# Substitutions in a minibinder against a bacterial Holliday junction resolvase

The target is a bacterial Holliday junction resolvase.

Target sequence: MVRAFTVPGEPKGKGRPRFNPMNPAAHPRTPEATLVYENLIGWEYRRQCKGGFPEKVPVRMQIKAYYTIPASASKKRKQMMANGEERPTKKPDIDNVVKVYADALNHLAYHDDSQVVSITCEKYYSEEPRVEVILSDTEEEL

Starting binder sequence: EFRFILNLSKEDFEDLKEMVKFIKEQYPGESPEELAGLIASIISESYKLSSKEKKELYELLIEILQ

Co-folded model of the target and the binder:
């Protein structure tokens, strides 16, 4: 069984509250924004996919995160970014993108995140920033 | 109407409204204005909404959250 969906916009990652003792007025913005983004992921999943994987079924997850090509980049550099010759080395970090997507799909695409036995995540640049997600069971599909 | 901005079916739009109410339940101490602002910012960023579209979304969110 294969379920695939796309979340539009710049990839976001699981945030952790950061407190700077030298600037206590800095609010931790990421826990609340993270919850909203997780719910947006879930909403996109529900409208693009039907149902989820049964309990105890092993699930494989593939994530492709497409980051915004900077408007200030040269035309040649934009072309190298769009064709995958240059990959993003900026935040959010790949592990945080994985975390927010895995958490958002818990109790939605699968009953328990312990069912996820394989995760791949790749960073790309694109003229259309987005996150593409593919879920499959461990059965041989081909 | 905001539904047309995202080209949503009636079903998808109702599910979006249910999502917003679910978020409110997670933040019972937040004012509707603060929560609507946060949700509007996240959605407008993801879907590249104009300033006018973001304002329309914010007003809709205020109605849902009250």
């Amino acid at each position: 069984m294969v379920r695939a969906f796309t979340v539009p916009g710049e990839p976001k990652g699981k945030g952790r509250p950061r407190f700077n003792p030298m600037n206590p007025a800095a609010h931790p913005r990421t826990p609340e924004a993270t919850l909203v983004y997780e719910n947006l992921i879930g909403w996109e999943y529900r409208r693009q996919c039907k149902g989820g994987f049964p309990e105890k079924v092993p699930v494989r997850m593939q994530i492709k995160a497409y980051y915004t090509i900077p408007a200030s980049a040269s035309k040649k550099r934009k072309q190298m970014m769009a064709n995958g010759e240059e990959r993003p080395t900026k935040k959010p970090d790949i592990d945080n993108v994985v975390k927010v997507y895995a958490d958002a799909l818990n109790h939605l695409a699968y009953h328990d995140d312990s069912q996820v036995v394989s995760i791949t995540c790749e960073k790309y640049y694109s003229e259309e920033p987005r996150v593409e997600v593919i879920l499959s069971d461990t059965e041989e599909e081909l | 109407e905001f539904r047309f901005i995202l080209n949503l079916s009636k079903e998808d739009f109702e599910d979006l409204k249910e999502m917003v109410k679910f978020i409110k339940e997670q933040y019972p101490g937040e004012s509707p204005e603060e929560l609507a602002g946060l949700i509007a910012s996240i959605i407008s960023e993801s879907y590249k909404l104009s300033s006018k579209e973001k304002k329309e979304l914010y007003e809709l969110l205020i109605e849902i959250l009250q």

All structures and binding outcomes described here come from computation, not from experiment.

## 1. Y47F

The Y47F mutant is a far poorer predicted binder than the starting design, which remains the baseline. In helix 3 of the binder, Tyr47 lies against target Pro8 and Leu40 and hydrogen-bonds to target Glu44. Phenylalanine lacks the hydroxyl for that bond, and the binder docks differently, with Phe47 against target Trp43 and Arg47. The hydroxyl probably helps set the binder's orientation.

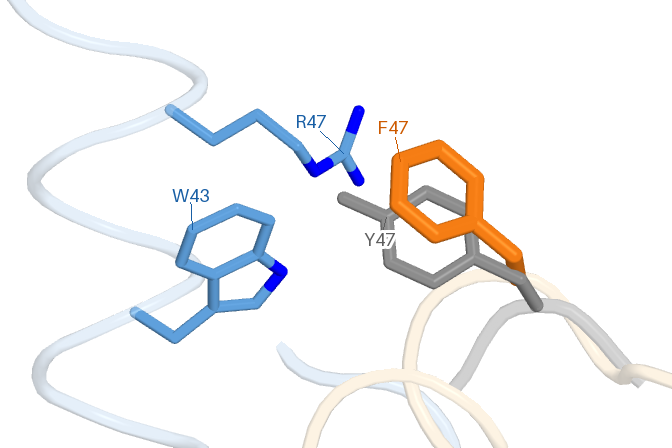
Y47F beside target Trp43 and Arg47, with the old binder overlaid on the new pose, the old side chain in gray, the new one in orange and target residues in blue. Each close-up shows one of several predicted models, with close polar atoms joined by dashes; the description keeps to bonds found in a majority of the models.

## 2. L16Y, F22Y, I42M

Together, L16Y, F22Y and I42M are strongly disfavored by the calculation and are discarded. In the baseline, binder Leu16 in helix 2 meets target Trp43, binder Phe22 grazes target Asn39, and binder Ile42 in helix 3 covers target Ala33, Val36 and Tyr37. The mutant cannot be placed reliably on the target, so there are no new contacts to interpret and no single substitution can be blamed.

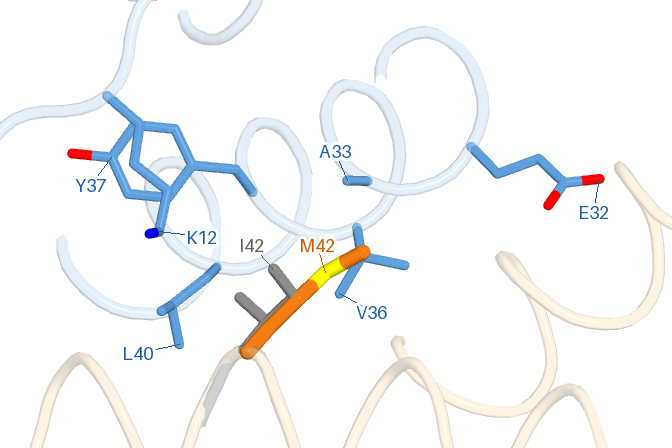
I42M near target Ala33, Val36 and Tyr37, with the mutant overlaid on the earlier design's pose.

## 3. E30Y

E30Y is predicted to stabilize the complex and enters the baseline. Glu30, in a binder loop, places its negative charge close to that of target Glu32. Tyr30 instead rests against this glutamate and hydrogen-bonds to it. The gain plausibly comes from exchanging a repulsive carboxylate for a neutral hydrogen-bond donor with a broad contact surface.

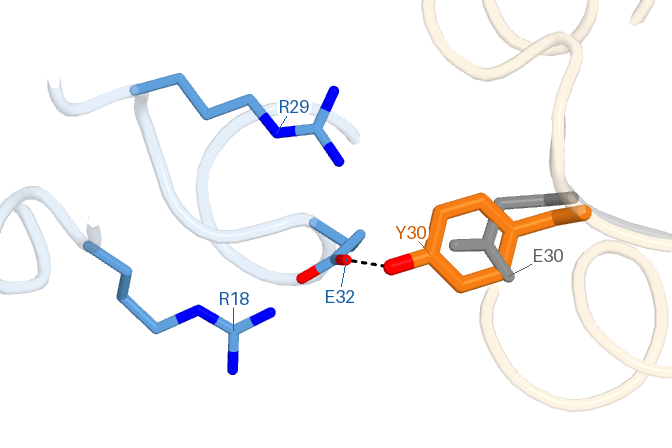
E30Y with target Arg18, Arg29 and Glu32.

## 4. L16V, Y30F

The mutant carrying L16V and Y30F underperforms in silico, so the baseline stands. Binder Leu16 had contacted target Trp43, and binder Tyr30 had bonded to target Glu32. In a rearranged complex, the positions trade partners: binder Val16 only brushes Glu32, while binder Phe30 meets Trp43. The shorter side chain, the missing hydroxyl or both may undermine the original arrangement.

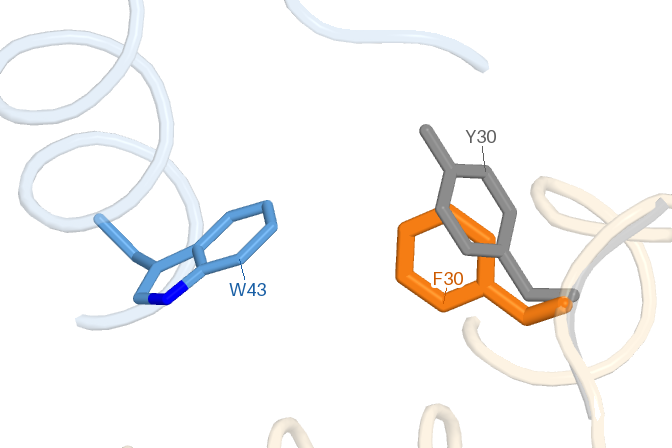
Y30F and target Trp43, with the old binder superposed on the new pose.

## 5. D15Y, M19Q, E45Q

Combining D15Y, M19Q and E45Q gives a much poorer predicted binder, which is not retained. Binder Asp15 and Glu45 form baseline salt bridges with target Arg46 and Lys12, respectively, while binder Met19 lies against target Asn39 and Trp43. The mutant removes those negative charges and makes position 19 polar. Any of these changes could matter, but its docking is too uncertain to say which.

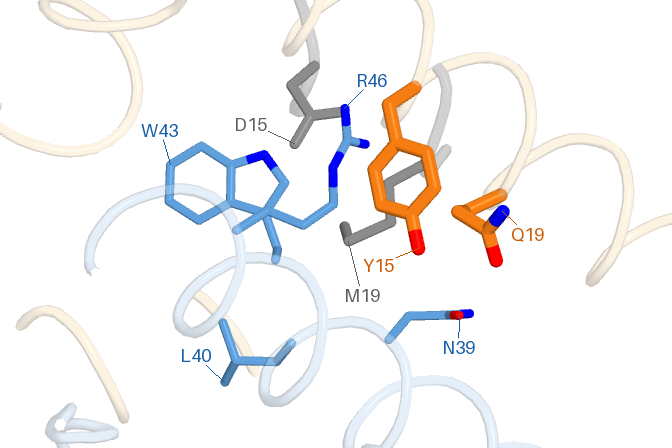
D15Y and M19Q with target Asn39, Leu40, Trp43 and Arg46.

## 6. L16F, I43V

With L16F and I43V, the binder is predicted to bind more tightly, and both join E30Y in the baseline. Binder Phe16 preserves leucine's contact with target Trp43 and offers an aromatic ring that may suit the indole better. In helix 3, binder Val43 lightly contacts target Leu40, where isoleucine had no consistent partner. Binder Tyr27 also gains hydrogen bonds to the backbone of target Pro31 and Glu32, while binder Asp12 loses its salt bridge to target Arg47. The credit belongs to the pair.

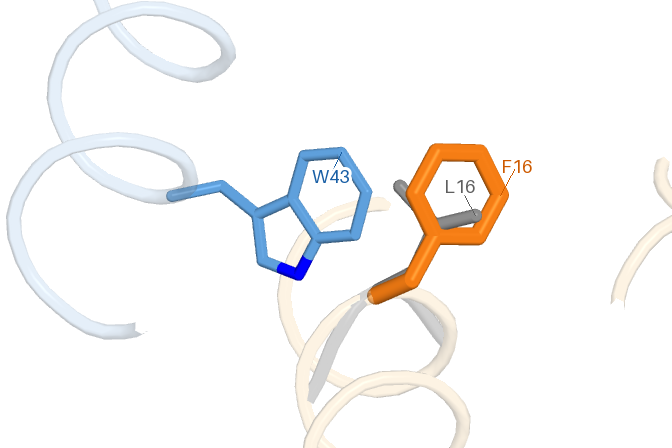
L16F beside target Trp43.

## 7. Y27F, L38K

Y27F with L38K leaves predicted binding essentially unchanged, and neither is adopted. In the binder loop, Phe27 stays against target Glu32 and Leu35 but cannot make tyrosine's hydrogen bonds to the target backbone. In helix 3, binder Lys38 keeps leucine's contact with target Glu32 but gives up target Ala33 and Val36. Binder Phe22 also leaves target Asn39. A positive charge near the target glutamate might offset these losses, although no salt bridge appears.

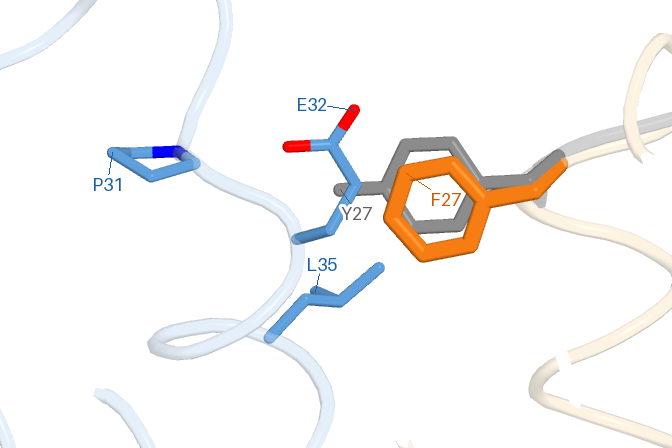
Y27F with target Pro31, Glu32 and Leu35.

## 8. E45W

The E45W mutant is predicted to bind more weakly and is set aside. Binder Glu45, in helix 3, forms a salt bridge with target Lys12. Tryptophan instead lies against target Glu10 and Lys12, and binder Ile42 gains contact with target Tyr37. The added surface apparently does not repay the lost charge pair.

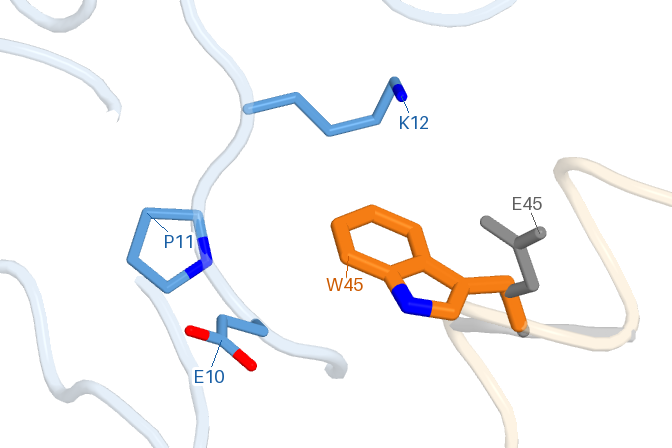
E45W with target Glu10, Pro11 and Lys12.

## 9. G29E

G29E is about neutral in the calculation, so the baseline keeps glycine. This binder loop position has no persistent target contact until Glu29 forms a salt bridge with target Arg29. Meanwhile, binder Tyr27 loses its hydrogen bonds to the backbone of target Pro31 and Glu32. Replacing a flexible glycine may shift the loop enough to cancel the benefit of the new bridge.

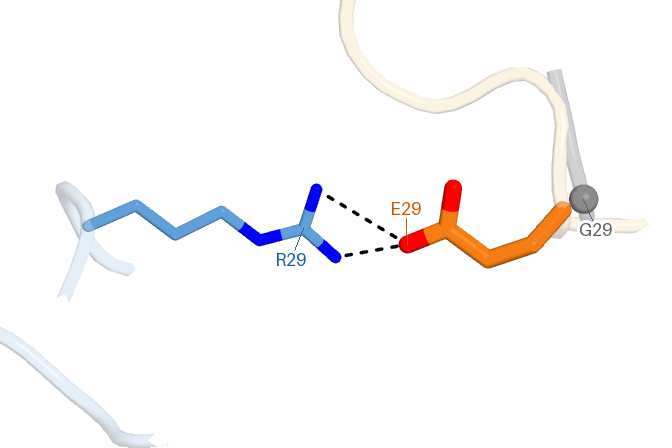
Binder substitution G29E beside target Arg29.

## 10. M19N

M19N is predicted to destabilize the complex severely and is rejected. From helix 2, binder Met19 extends along target Asn39 and Trp43. The shorter Asn19 hydrogen-bonds to the backbone of target Asn39 and to target Arg46, while binder Tyr27 loses its bond to target Pro31. Polar groups must shed water to pair at an interface, which may explain why the new bonds are a poor exchange for methionine's nonpolar contact.

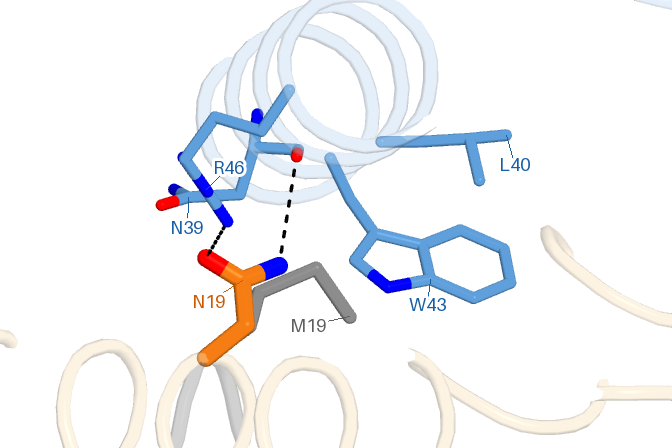
M19N with target Asn39, Leu40, Trp43 and Arg46.

## 11. F16G

F16G underperforms in silico by a wide margin, and the baseline retains phenylalanine. The ring of binder Phe16 rests on target Trp43, which glycine scarcely reaches, and binder Phe22 loses contact with target Asn39. This single substitution suggests that position 16 needs nonpolar bulk. Glycine may also loosen helix 2 by making its backbone more flexible.

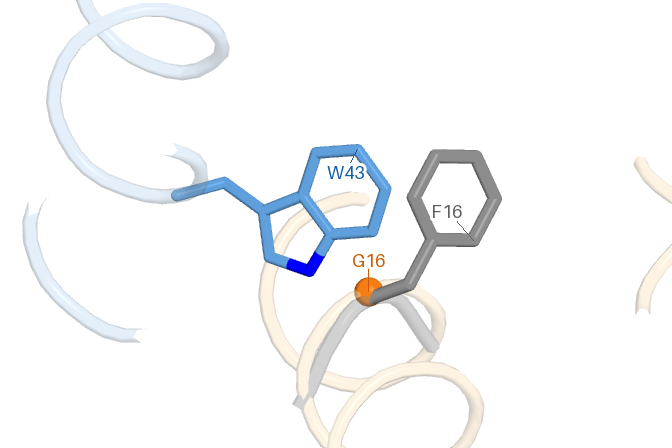
F16G beside target Trp43.

## 12. L6M, L8V, Y47P

The calculation strongly disfavors the combination of L6M, L8V and Y47P, leaving the baseline as it is. Binder Met6, in helix 1, engages target Trp43 more fully than leucine does, and binder Val8 maintains the loop's contact there. Binder Pro47, however, only skims target Pro8 and lacks tyrosine's contacts with target Leu40 and Glu44. Binder Ser46 gains contact with target Pro8, while binder Tyr27 loses its bond to target Pro31. Proline, which can also distort a helix, is the likeliest cause, though it is not tested alone.

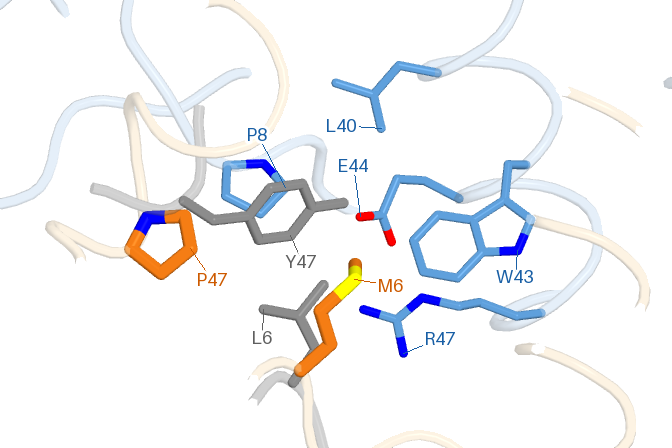
Y47P and L6M with target Pro8, Leu40, Trp43 and Glu44.

## 13. Q26M, S46Y

Q26M plus S46Y yields a far poorer predicted binder, and neither is carried forward. In helix 2, binder Met26 touches target Leu35 as glutamine does. In helix 3, binder Tyr46 reaches target Lys12 and Tyr37, but serine's main-chain hydrogen bond with target Gly9 disappears. Binder Met19 and Val43 gain contact with target Leu40 as binder Tyr47 loses it. Binder Met19 also leaves target Trp43, and binder Tyr27 no longer bonds to target Pro31. The large ring at position 46 may be displacing its neighbors, but Q26M could contribute.

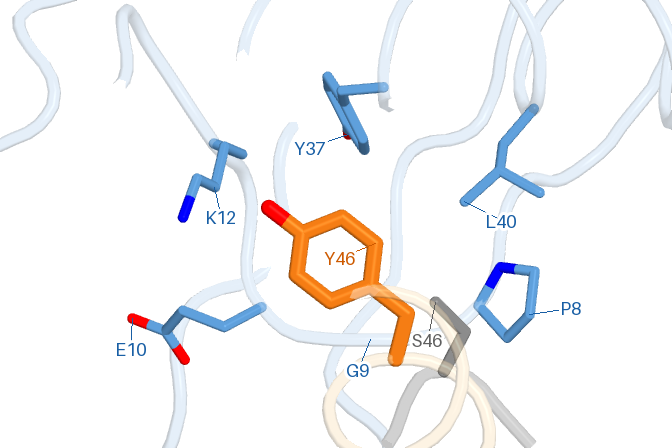
S46Y with target Pro8, Gly9, Lys12, Tyr37 and Leu40.

## 14. F16V, K48Y

The mutant with F16V and K48Y is predicted to bind much more weakly and is dropped. Unlike phenylalanine, binder Val16 holds neither target Trp43 nor any other steady partner. Binder Lys48, a loop residue, had grazed target Glu127 and Pro129, whereas Tyr48 meets target Pro8 in an altered docking arrangement. Lost bulk at position 16 would agree with F16G, although the effects of the two substitutions cannot be separated.

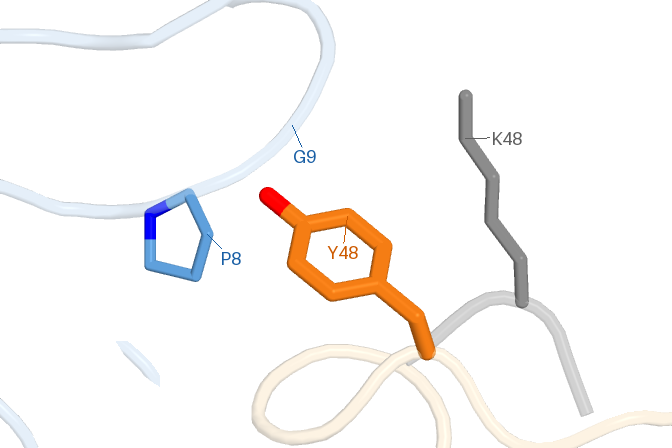
K48Y near target Pro8 and Gly9, with the old binder overlaid on the new pose.

## 15. L8F, I23F, L38M

Introduced together, L8F, I23F and L38M are predicted to destabilize the complex greatly, and none is kept. Binder Phe8 still contacts target Trp43, and binder Phe23 in helix 2 adds target Leu35 to isoleucine's partners, Val36 and Asn39. Binder Met38 retains target Glu32 but loses target Ala33 and Val36. Although binder Ile42 and Ser46 gain target Lys12 and Pro8, respectively, binder Asp15 loses target Trp43 and Arg46, and binder Phe22 leaves target Asn39. The larger rings may disturb how helix 2 sits.

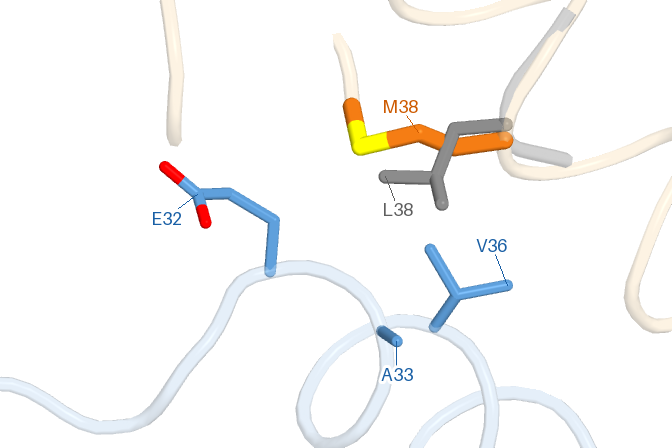
L38M with target Glu32, Ala33 and Val36.

## 16. Y27F, I42V, S46V

The mutant combining Y27F, I42V and S46V outperforms the baseline in silico and replaces it. Binder Val46 exchanges the main-chain bond to target Gly9 for contacts with target Pro8, Tyr37 and Leu40, a nonpolar patch that plausibly suits a compact, branched side chain. Binder Val42 keeps target Ala33 and Val36 and adds Tyr37. Binder Phe27 remains against target Glu32 and Leu35 without tyrosine's hydrogen bonds.

Elsewhere, binder Met19 and Val43 settle against target Leu40, and binder Gln26 hydrogen-bonds to target Asn39 as binder Phe22 leaves it. A closer fit around target Leu40 may explain the gain, but no substitution is isolated.

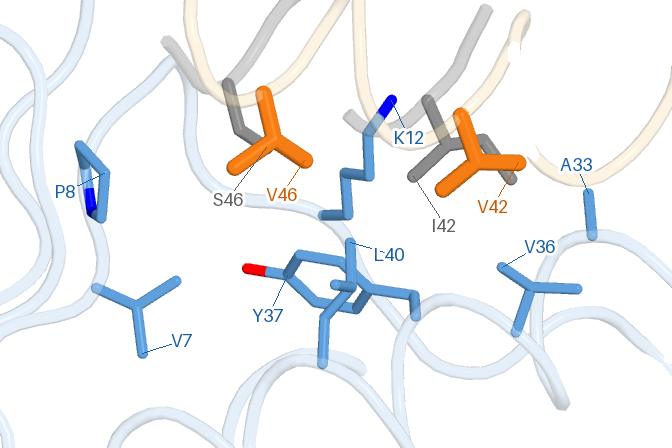
S46V and I42V with target Pro8, Ala33, Val36, Tyr37 and Leu40.

## 17. K24R, F27Y, S41K

K24R, F27Y and S41K together make little difference to predicted binding, and the baseline is unchanged. Binder positions 24 and 41, in helices 2 and 3, have no lasting target contact before or after. Binder Tyr27 meets target Glu32 and Leu35 as phenylalanine does, without recovering its earlier hydrogen bonds. Binder Gln26 loses its bond to target Asn39, and binder Glu45 fits less closely against target Lys12, at no evident net cost.

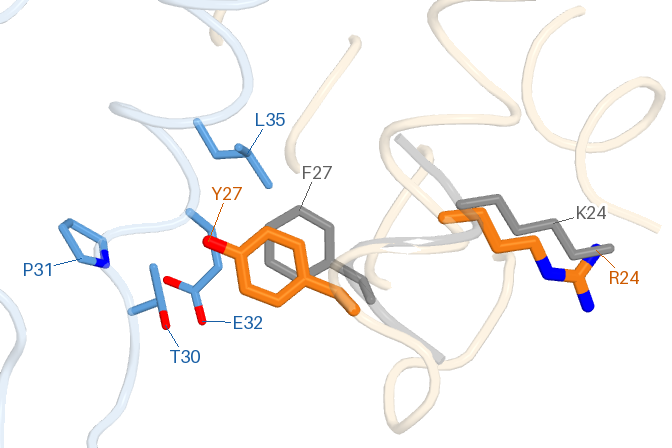
F27Y and K24R with target Thr30, Pro31, Glu32 and Leu35.

## The final design and what the predictions favor

The best design is mutant 16, which carries L16F, Y27F, E30Y, I42V, I43V and S46V. It is a far better predicted binder than the starting design, and its interface is modelled with confidence.

Final binder sequence: EFRFILNLSKEDFEDFKEMVKFIKEQFPGYSPEELAGLIASVVSEVYKLSSKEKKELYELLIEILQ

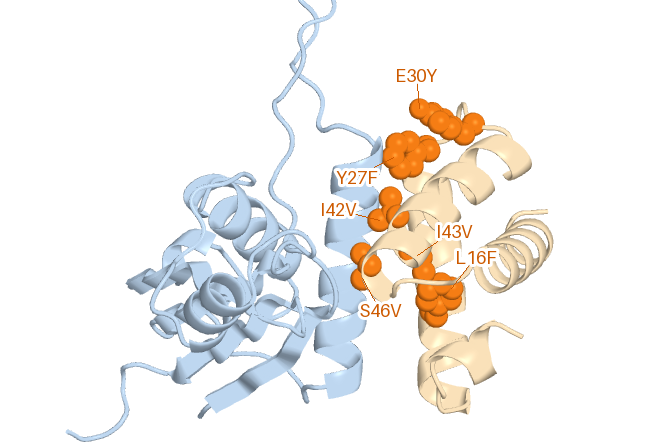
The final complex, with the target in pale blue, the binder in pale orange and side chains that differ from the start as orange spheres.

The predictions favor nonpolar coverage of the target helix running from Glu32 to Arg47. Target Trp43 is surrounded by binder Leu8, Asp12, Asp15, Phe16 and Met19, with single substitutions supporting a bulky hydrophobic residue at position 16 and a long nonpolar one at 19. Binder Ile23, Leu38 and Ile39 cover target Val36. Compact valines at binder positions 42, 43 and 46, each favored only as part of a combination, line the patch around target Tyr37 and Leu40.

Polar groups are favored where they complement a specific partner. Binder Tyr47 and Tyr30 hydrogen-bond to target Glu44 and Glu32, while binder Asp15 and Glu45 pair with target Arg46 and Lys12, respectively. At binder position 27, the ring maintains contact and the hydroxyl appears dispensable.

The calculations argue against an acid at binder position 30, a small residue at 16, a polar one at 19, and replacing the tyrosine at 47 or the charge at 45. Mutants that add large rings at binder positions 8, 23 or 46 also fare poorly, though always alongside other substitutions. Across these predictions, a new contact often brings no benefit when it displaces an existing one.